The target was FliS, a flagellar protein from Alphaproteobacteria. The site was a largely helical surface with a mixture of hydrophobic and charged side chains, and the starting design was a three-helix minibinder of 73 residues. All structures and outcomes described here were computed, and none was measured in an experiment.

Target sequence: MTATASTVRATGLYRRLQNESRAAAADPVELVTMLYDELETAVGVLEAMVRQGQRISATEPAHRARAILIGLDVNLDHDKGGDVAAALSRVYRSMRRKLDDAVAANSADALAELLEGIQTISAAWRQLR

Starting binder: MSSSEKILELFRTYRLAQSELYDRLNDPLAKGPFKKKEKPIKAFAESPDDDDDFEEVLEIAVDIIKAFIELIK

Predicted starting complex, target first:
């Protein structure tokens, strides 16, 4: 089981790394934007679920949204990034608090507010192009 | 590929992408656009944690991203 799951994950990761290596050489903005797009999708799904009358605590999209925000934070390069990395870390912690509060409250309006914030950041990345 | 697998793979290269952006930020010849943002960003980075105004949080994030725009072209 564990060995089988590790083999499947390693195979998918290998294919993705080959594609990511080409992208990393060409466009770092695109890679970061892909993470923000995944975050936007997960939060959008959460909002839709709440508006359909569902509870969202402990759901896969809630775990995914939280995992993306944690990943954005813990993978910051503080040695090279200095104050910029520290500021981004605080941004991601603040967004994670907003997500956690919205999920605990099961609040579509709070999720919509967070989603608008994510979209604002994503639009800024798109202006880089 | 599942959304979880896609996200995990994105994070493996995220540090490399970040490193490229920071290399450009740290280039002495390219610092002009970011210089204007240095003090607000430092102040935000050093501020206490729990009183975040979400509009301020978003403004800082956008300021950082716009500075990267000027560096990348």
């Amino acid at each position: 089981m564990t060995a089988t799951a590790s083999t499947v994950r390693a195979t998918g990761l290998y294919r993705r790394l080959q594609n990511e290596s080409r992208a990393a050489a060409a466009d770092p903005v695109e890679l970061v934007t892909m993470l923000y797009d995944e975050l936007e999708t997960a939060v959008g799904v959460l909002e839709a679920m709440v508006r359909q009358g569902q509870r969202i605590s402990a759901t896969e999209p809630a775990h995914r949204a939280r995992a993306i925000l944690i990943g954005l934070d813990v993978n910051l390069d503080h040695d090279k990034g200095g104050d910029v990395a520290a500021a981004l870390s605080r941004v991601y912690r603040s967004m994670r608090r907003k997500l956690d509060d919205a999920v605990a409250a099961n609040s579509a309006d709070a999720l919509a507010e967070l989603l608008e914030g994510i979209q604002t950041i994503s639009a800024a990345w798109r202006q880089l192009r | 590929m599942s959304s979880s697998e896609k996200i995990l793979e994105l994070f493996r290269t995220y540090r490399l992408a970040q490193s490229e952006l920071y290399d450009r930020l740290n280039d002495p010849l390219a610092k002009g656009p970011f210089k204007k943002k240095e003090k607000p960003i430092k102040a935000f980075a050093e501020s206490p944690d729990d009183d975040d105004d979400f509009e301020e949080v978003l403004e800082i994030a956008v300021d950082i991203i716009k500075a990267f725009i000027e560096l990348i072209k």

Each candidate was made from, and compared with, the best design up to that point, called the reference.

## Candidate 1: Gln18→Glu

The predicted binding outcome for Gln18→Glu, against the starting design, was a loss. In binder helix 1, Gln18 hydrogen-bonded to the backbone of target Asn75 and Asp77, while glutamate kept only the Asp77 bond. A carboxylate cannot donate hydrogen bonds as an amide does, and its charge probably sat poorly beside target Asp77.

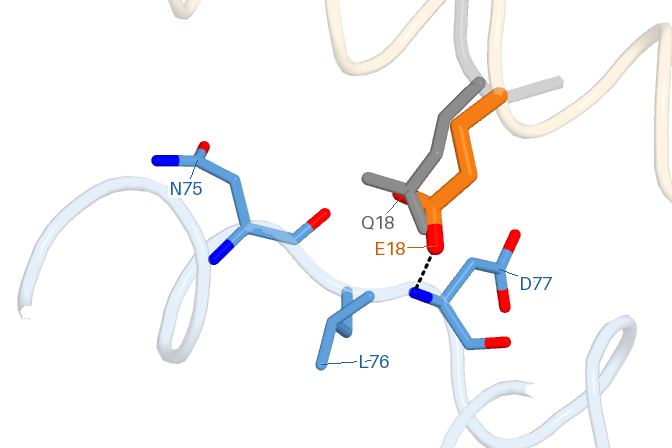
Gln18→Glu near target Asn75, Leu76 and Asp77, with the old side chain gray, the new one orange and target residues blue. Only one of the repeated predictions is pictured each time, with dashes for its possible hydrogen bonds; the text counts only contacts that most of the models share.

## Candidate 2: Ser2→Leu and Ala17→Ile

The variant with Ser2→Leu and Ala17→Ile was expected to bind more tightly than the reference. Near the binder's N terminus, Ser2 had no lasting contact, whereas Leu2 lay against target Glu38 and hydrogen-bonded to it through its own backbone. In helix 1, Ile17 kept alanine's contact with target Pro28 but not Leu31. The added hydrophobic surface may have outweighed the loss of binder Lys6's salt bridge to target Glu38, though neither substitution was tested alone. Both were carried forward.

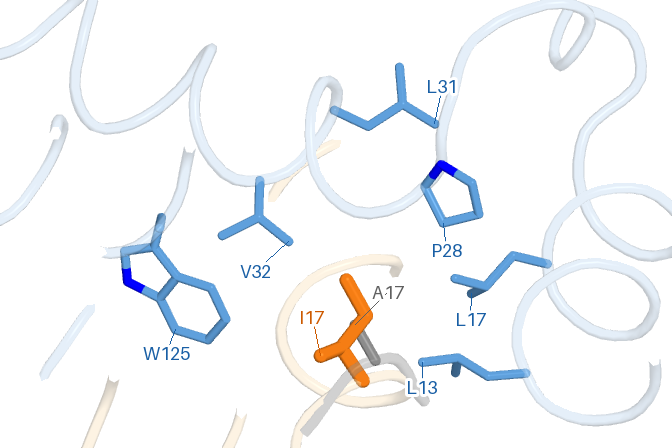
Ala17→Ile near target Leu17, Pro28, Leu31 and Val32.

## Candidate 3: Leu2→Lys and Val62→Ile

Computationally, the binder carrying Leu2→Lys and Val62→Ile bound less well than the reference. Lys2 gave up leucine's contacts with target Glu38 and formed no salt bridge, despite its opposite charge. In helix 3, Ile62 reached target Thr120 as well as Ala124. The loss at the N terminus was the likelier cause.

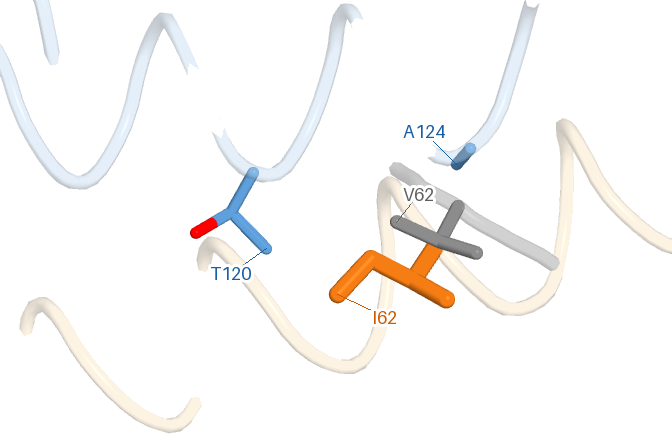
Val62→Ile beside target Thr120 and Ala124.

## Candidate 4: Arg15→Gln and Gln18→Glu

Arg15→Gln with Gln18→Glu rendered the binder less potent in the prediction. In helix 1, Arg15 had hydrogen-bonded to both the backbone and the side chain of target Asn75, which the shorter glutamine only grazed. Glu18 again lost its bond to that residue's backbone, so both substitutions appeared to loosen the same polar attachment.

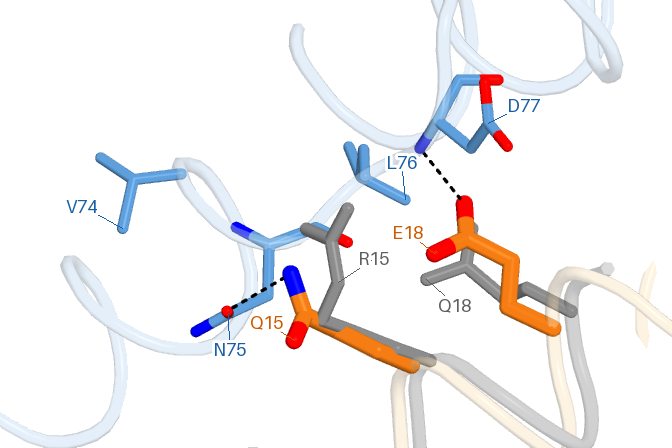
Arg15→Gln and Gln18→Glu along target Val74 to Asp77.

## Candidate 5: Tyr22→Phe

For Tyr22→Phe, the modelled outcome was a gain over the reference. This helix 1 ring rested against target Asp77, Lys80, Gly81 and Val84, and without its hydroxyl it also met Ala85. Binder Gln18 and Ser19 gained hydrogen bonds to target Asp77, suggesting that the plain ring let this stretch of helix seat better. Phe22 was carried forward.

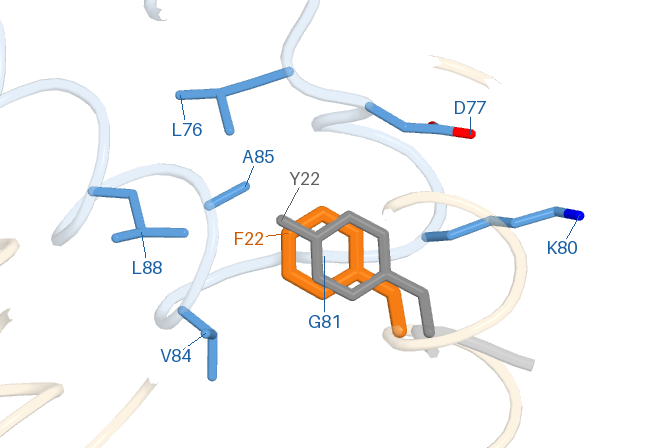
Tyr22→Phe among target Asp77, Lys80, Gly81, Val84 and Ala85.

## Candidate 6: Leu16→Lys and Pro48→Lys

The variant with Leu16→Lys and Pro48→Lys was expected to bind about as tightly as the reference. Leu16 in helix 1 had only brushed target Leu17, so little was lost when lysine made no contact. Loop residue 48 hydrogen-bonded to target Arg90 through its backbone with either side chain. Neither substitution was kept.

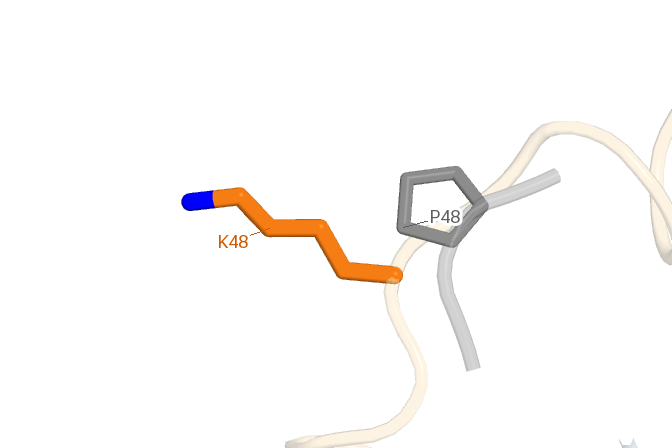
Pro48→Lys, with no target residue near enough to be drawn.

## Candidate 7: Tyr14→Phe

In the computation, the binder carrying Tyr14→Phe compared unfavorably with the reference. In helix 1, Tyr14 nestled among target Val32, Leu35, Leu72 and Asn75 and hydrogen-bonded to the Leu72 backbone. Phenylalanine kept the hydrophobic contacts but lost the bond and the Asn75 contact. Unlike the hydroxyl at binder position 22, this one had a partner, which probably paid for its burial.

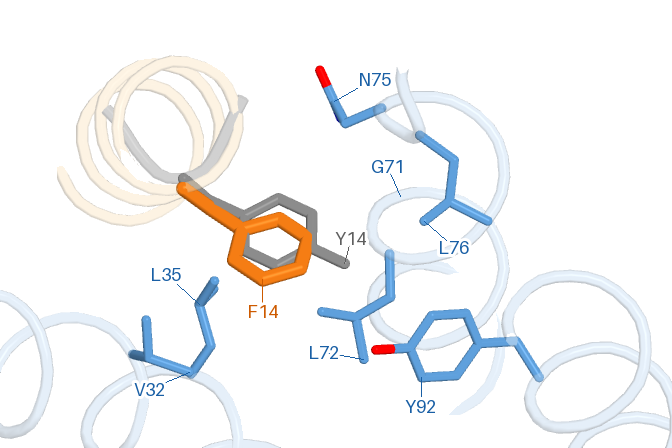
Tyr14→Phe among target Val32, Leu35, Leu72 and Asn75.

## Candidate 8: Lys42→Arg and Ala45→Arg

Lys42→Arg with Ala45→Arg made predicted binding far weaker. In helix 2, Arg42 preserved a salt bridge to target Asp83. Ala45, however, had fitted against target Asp83, Ala86 and Ala87, and Arg45 held none of these contacts. Binder Phe44 also lost its contact with target Val91 and its backbone bond to Arg90. Arginine was probably too large for position 45, although the pairing left this unproven.

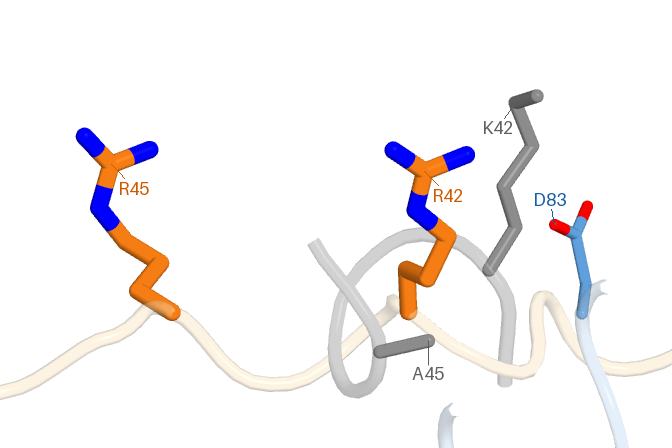
Lys42→Arg and Ala45→Arg near target Asp83, with the old binder overlaid on the new pose.

## Candidate 9: Leu2→Tyr and Tyr14→Met

The computed result of Leu2→Tyr with Tyr14→Met was a loss in binding. Tyr2 retained the contacts with target Glu38 and added Met34. Met14 still touched target Val32, Leu35 and Leu72, but lacked the Asn75 contact and the bond to the Leu72 backbone. As with phenylalanine, hydrophobic contact alone seemed insufficient there.

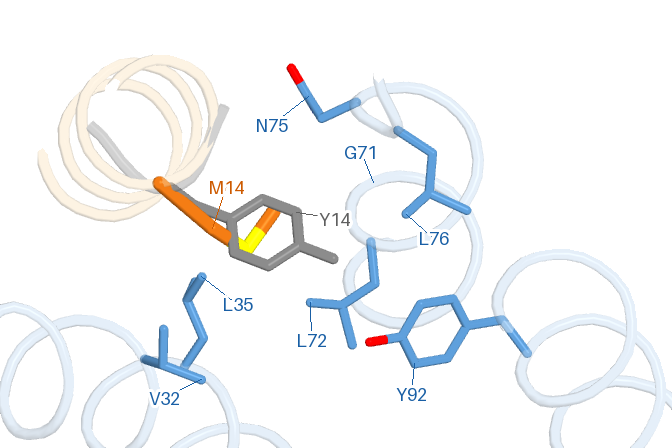
Tyr14→Met among target Val32, Leu35, Leu72 and Asn75.

## Candidate 10: Tyr14→Ala and Ile65→Val

The variant with Tyr14→Ala and Ile65→Val was expected to bind far more weakly than the reference. Of tyrosine's contacts, Ala14 kept only a faint one with target Leu35. In helix 3, Val65 still met target Ala124 and Trp125 but no longer reached Ile121. Both truncations probably left gaps in the interface.

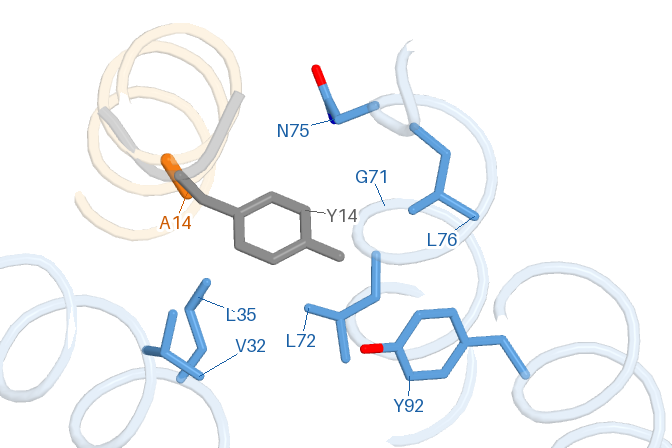
Tyr14→Ala among target Val32, Leu35, Leu72 and Asn75.

## Candidate 11: Asp51→Glu and Val57→Ala

Computationally, the binder carrying Asp51→Glu and Val57→Ala bound better than the reference. In the loop before helix 3, Asp51 had no stable partner, while Glu51 lay against target Arg97. In helix 3, Ala57 kept valine's contact with target Val91 but not Ser94. Binder Asp49 and Asp53 gained salt bridges to target Arg90, although binder Lys42 lost its bridge to target Asp83. Either substitution, or both, may have settled the acidic loop against the target's arginines. Both were carried forward.

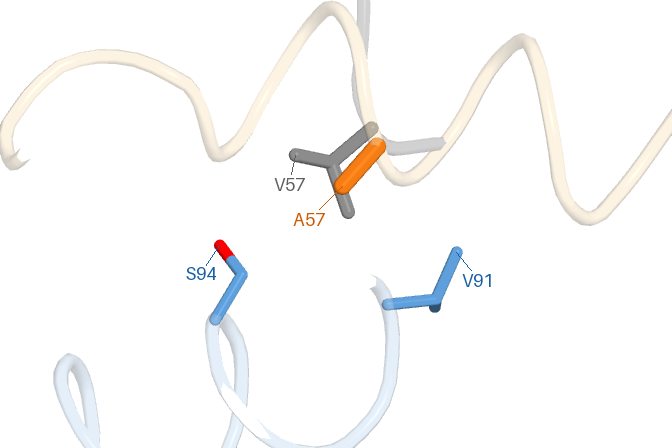
Val57→Ala beside target Val91 and Ser94.

## Candidate 12: Tyr14→Phe and Arg24→Gln

Tyr14→Phe with Arg24→Gln lowered the binder's predicted potency. Phe14 touched target Val32 but again forfeited the Asn75 contact and the Leu72 backbone bond. Position 24 in helix 1 only skimmed the target near Leu13 with either side chain, so the missing hydroxyl was the simpler explanation.

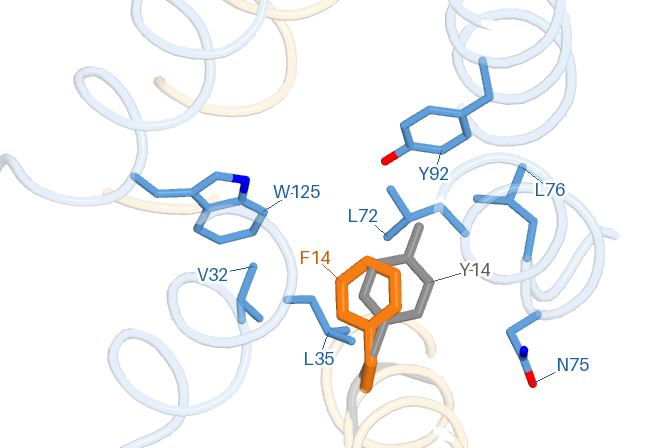
Tyr14→Phe near target Val32, Leu35, Leu72 and Asn75.

## Candidate 13: Leu16→Gln and Leu58→Ile

Against the reference, the predicted outcome for Leu16→Gln with Leu58→Ile was a loss. Gln16 shed a marginal contact with target Glu20, while Ile58 in helix 3 added target Thr120 to Gly117 and Ile121. These local changes did not explain the result. Elsewhere, binder Asp49 lost salt bridges to target Arg90 and Arg97, and binder Leu21 parted from target Trp125, perhaps reflecting a shift in fit.

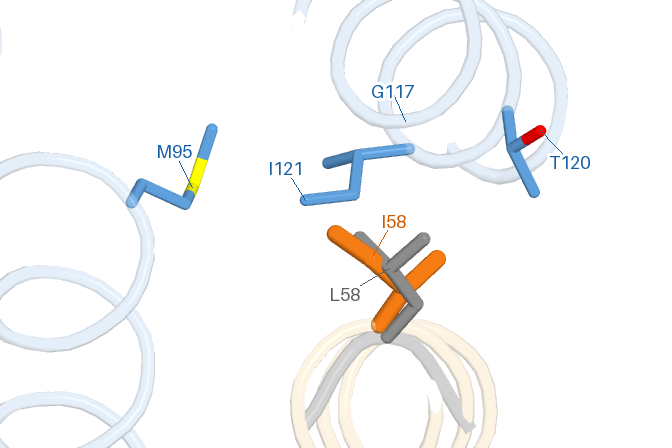
Leu58→Ile near target Met95, Gly117, Thr120 and Ile121.

## Candidate 14: Ile69→Val

The Ile69→Val variant was expected to bind about as well as the reference. Near the end of helix 3, both side chains touched target Trp125 and Gln127, so the extra carbon of isoleucine appeared to matter little. The reference kept Ile69.

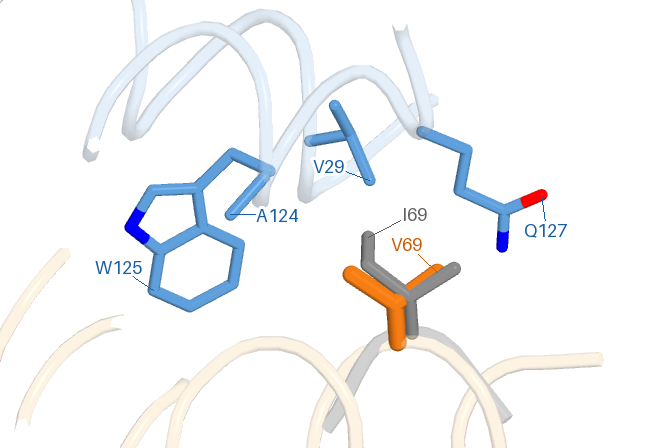
Ile69→Val near target Trp125 and Gln127.

## Candidate 15: Tyr14→Phe and Glu56→Lys

As modelled, the binder carrying Tyr14→Phe and Glu56→Lys bound far less well than the reference. Phe14 once more lacked the bond to target Leu72, while position 56 in helix 3 had no persistent contact before or after. Reversing a charge beside the binder's acidic loop may have weakened its attraction to the target's arginines, but the direct contacts did not account for the size of the loss.

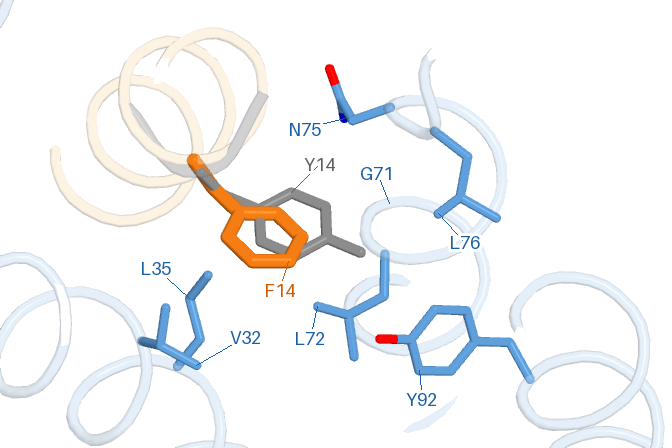
Tyr14→Phe near target Leu35, Gly71, Leu72 and Asn75.

## Candidate 16: Lys42→Ile

Lys42→Ile left the binder less potent in the prediction. Both side chains touched target Asp83, so the contacts offered no clear reason. Even without a salt bridge in this reference, a positive lysine plausibly suited that acidic neighbor better than a branched hydrocarbon did.

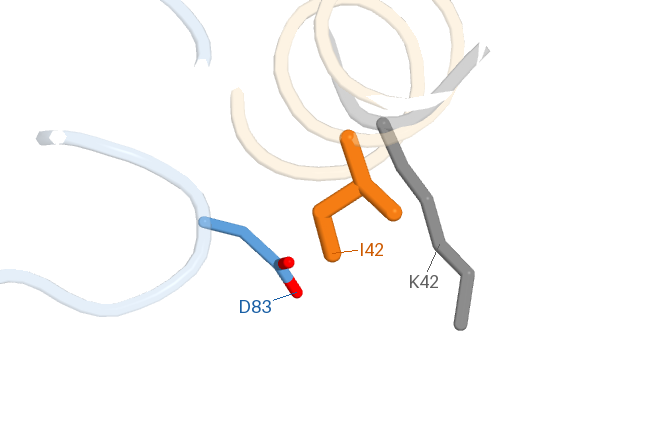
Lys42→Ile beside target Asp83.

## Candidate 17: Phe22→Tyr

The computed binding outcome for Phe22→Tyr was a loss. Restoring the hydroxyl removed the contact with target Ala85, along with the hydrogen bonds from binder Gln18 and Ser19 to target Asp77. This mirrored candidate 5 and supported the same reading in a later background.

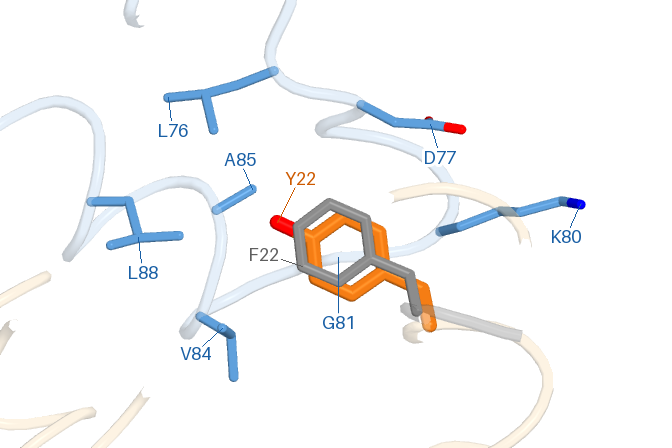
Phe22→Tyr among target Asp77, Lys80, Gly81, Val84 and Ala85.

## Candidate 18: Arg15→Glu

The Arg15→Glu variant was expected to bind more weakly than the reference. Arginine had hydrogen-bonded to the backbone of target Asn75, which glutamate scarcely reached. As with glutamine earlier, the shorter side chain probably could not span the distance, and this one also lacked a donor group.

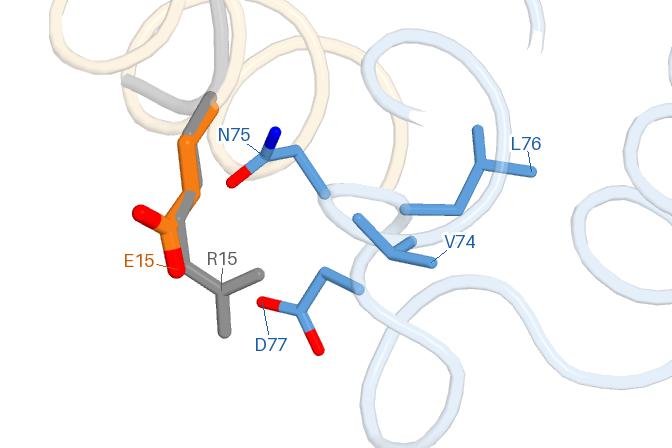
Arg15→Glu along target Val74 to Asp77.

## What the predictions favored

The best design was candidate 11, predicted to bind far better than the start. It carried Ser2→Leu, Ala17→Ile, Tyr22→Phe, Asp51→Glu and Val57→Ala.

Final binder: MLSSEKILELFRTYRLIQSELFDRLNDPLAKGPFKKKEKPIKAFAESPDDEDDFEEALEIAVDIIKAFIELIK

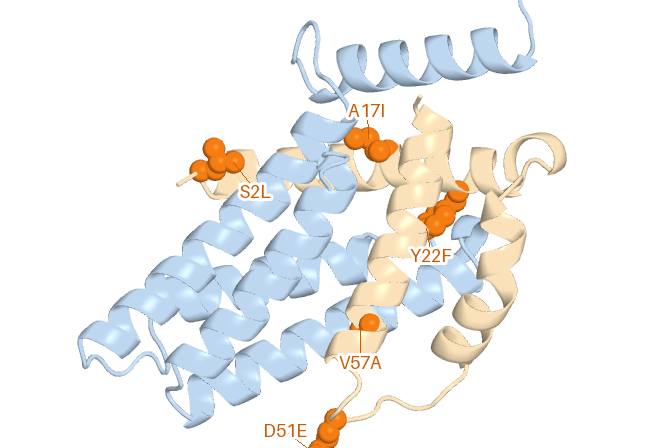
The final complex, with the target pale blue, the binder pale orange and the side chains that differ from the start as orange spheres.

In binder helix 1, the predictions favored hydrophobic packing combined with hydrogen bonds to the target's backbone. Position 14 called for tyrosine, whose hydroxyl reached target Leu72, and position 22 for phenylalanine, whose bare ring reached target Ala85. The donors Arg15 and Gln18 suited the target backbone from Asn75 to Asp77. Hydrophobic Leu2 and Ile17 in the binder were favored as a pair.

Further along the binder, the preference was for a positive residue at 42, probably a small one at 45, and an acidic loop facing target Arg90 and Arg97, with Glu51 and Ala57 favored together. Binder Leu58 and Ile65 supplied hydrophobic contact around target Ile121, while positions 48 and 69 tolerated the substitutions tried. The predictions argued against replacing Tyr14, placing acids at 15 or 18, adding a hydroxyl at 22, putting isoleucine at 42 and, most likely, crowding position 45.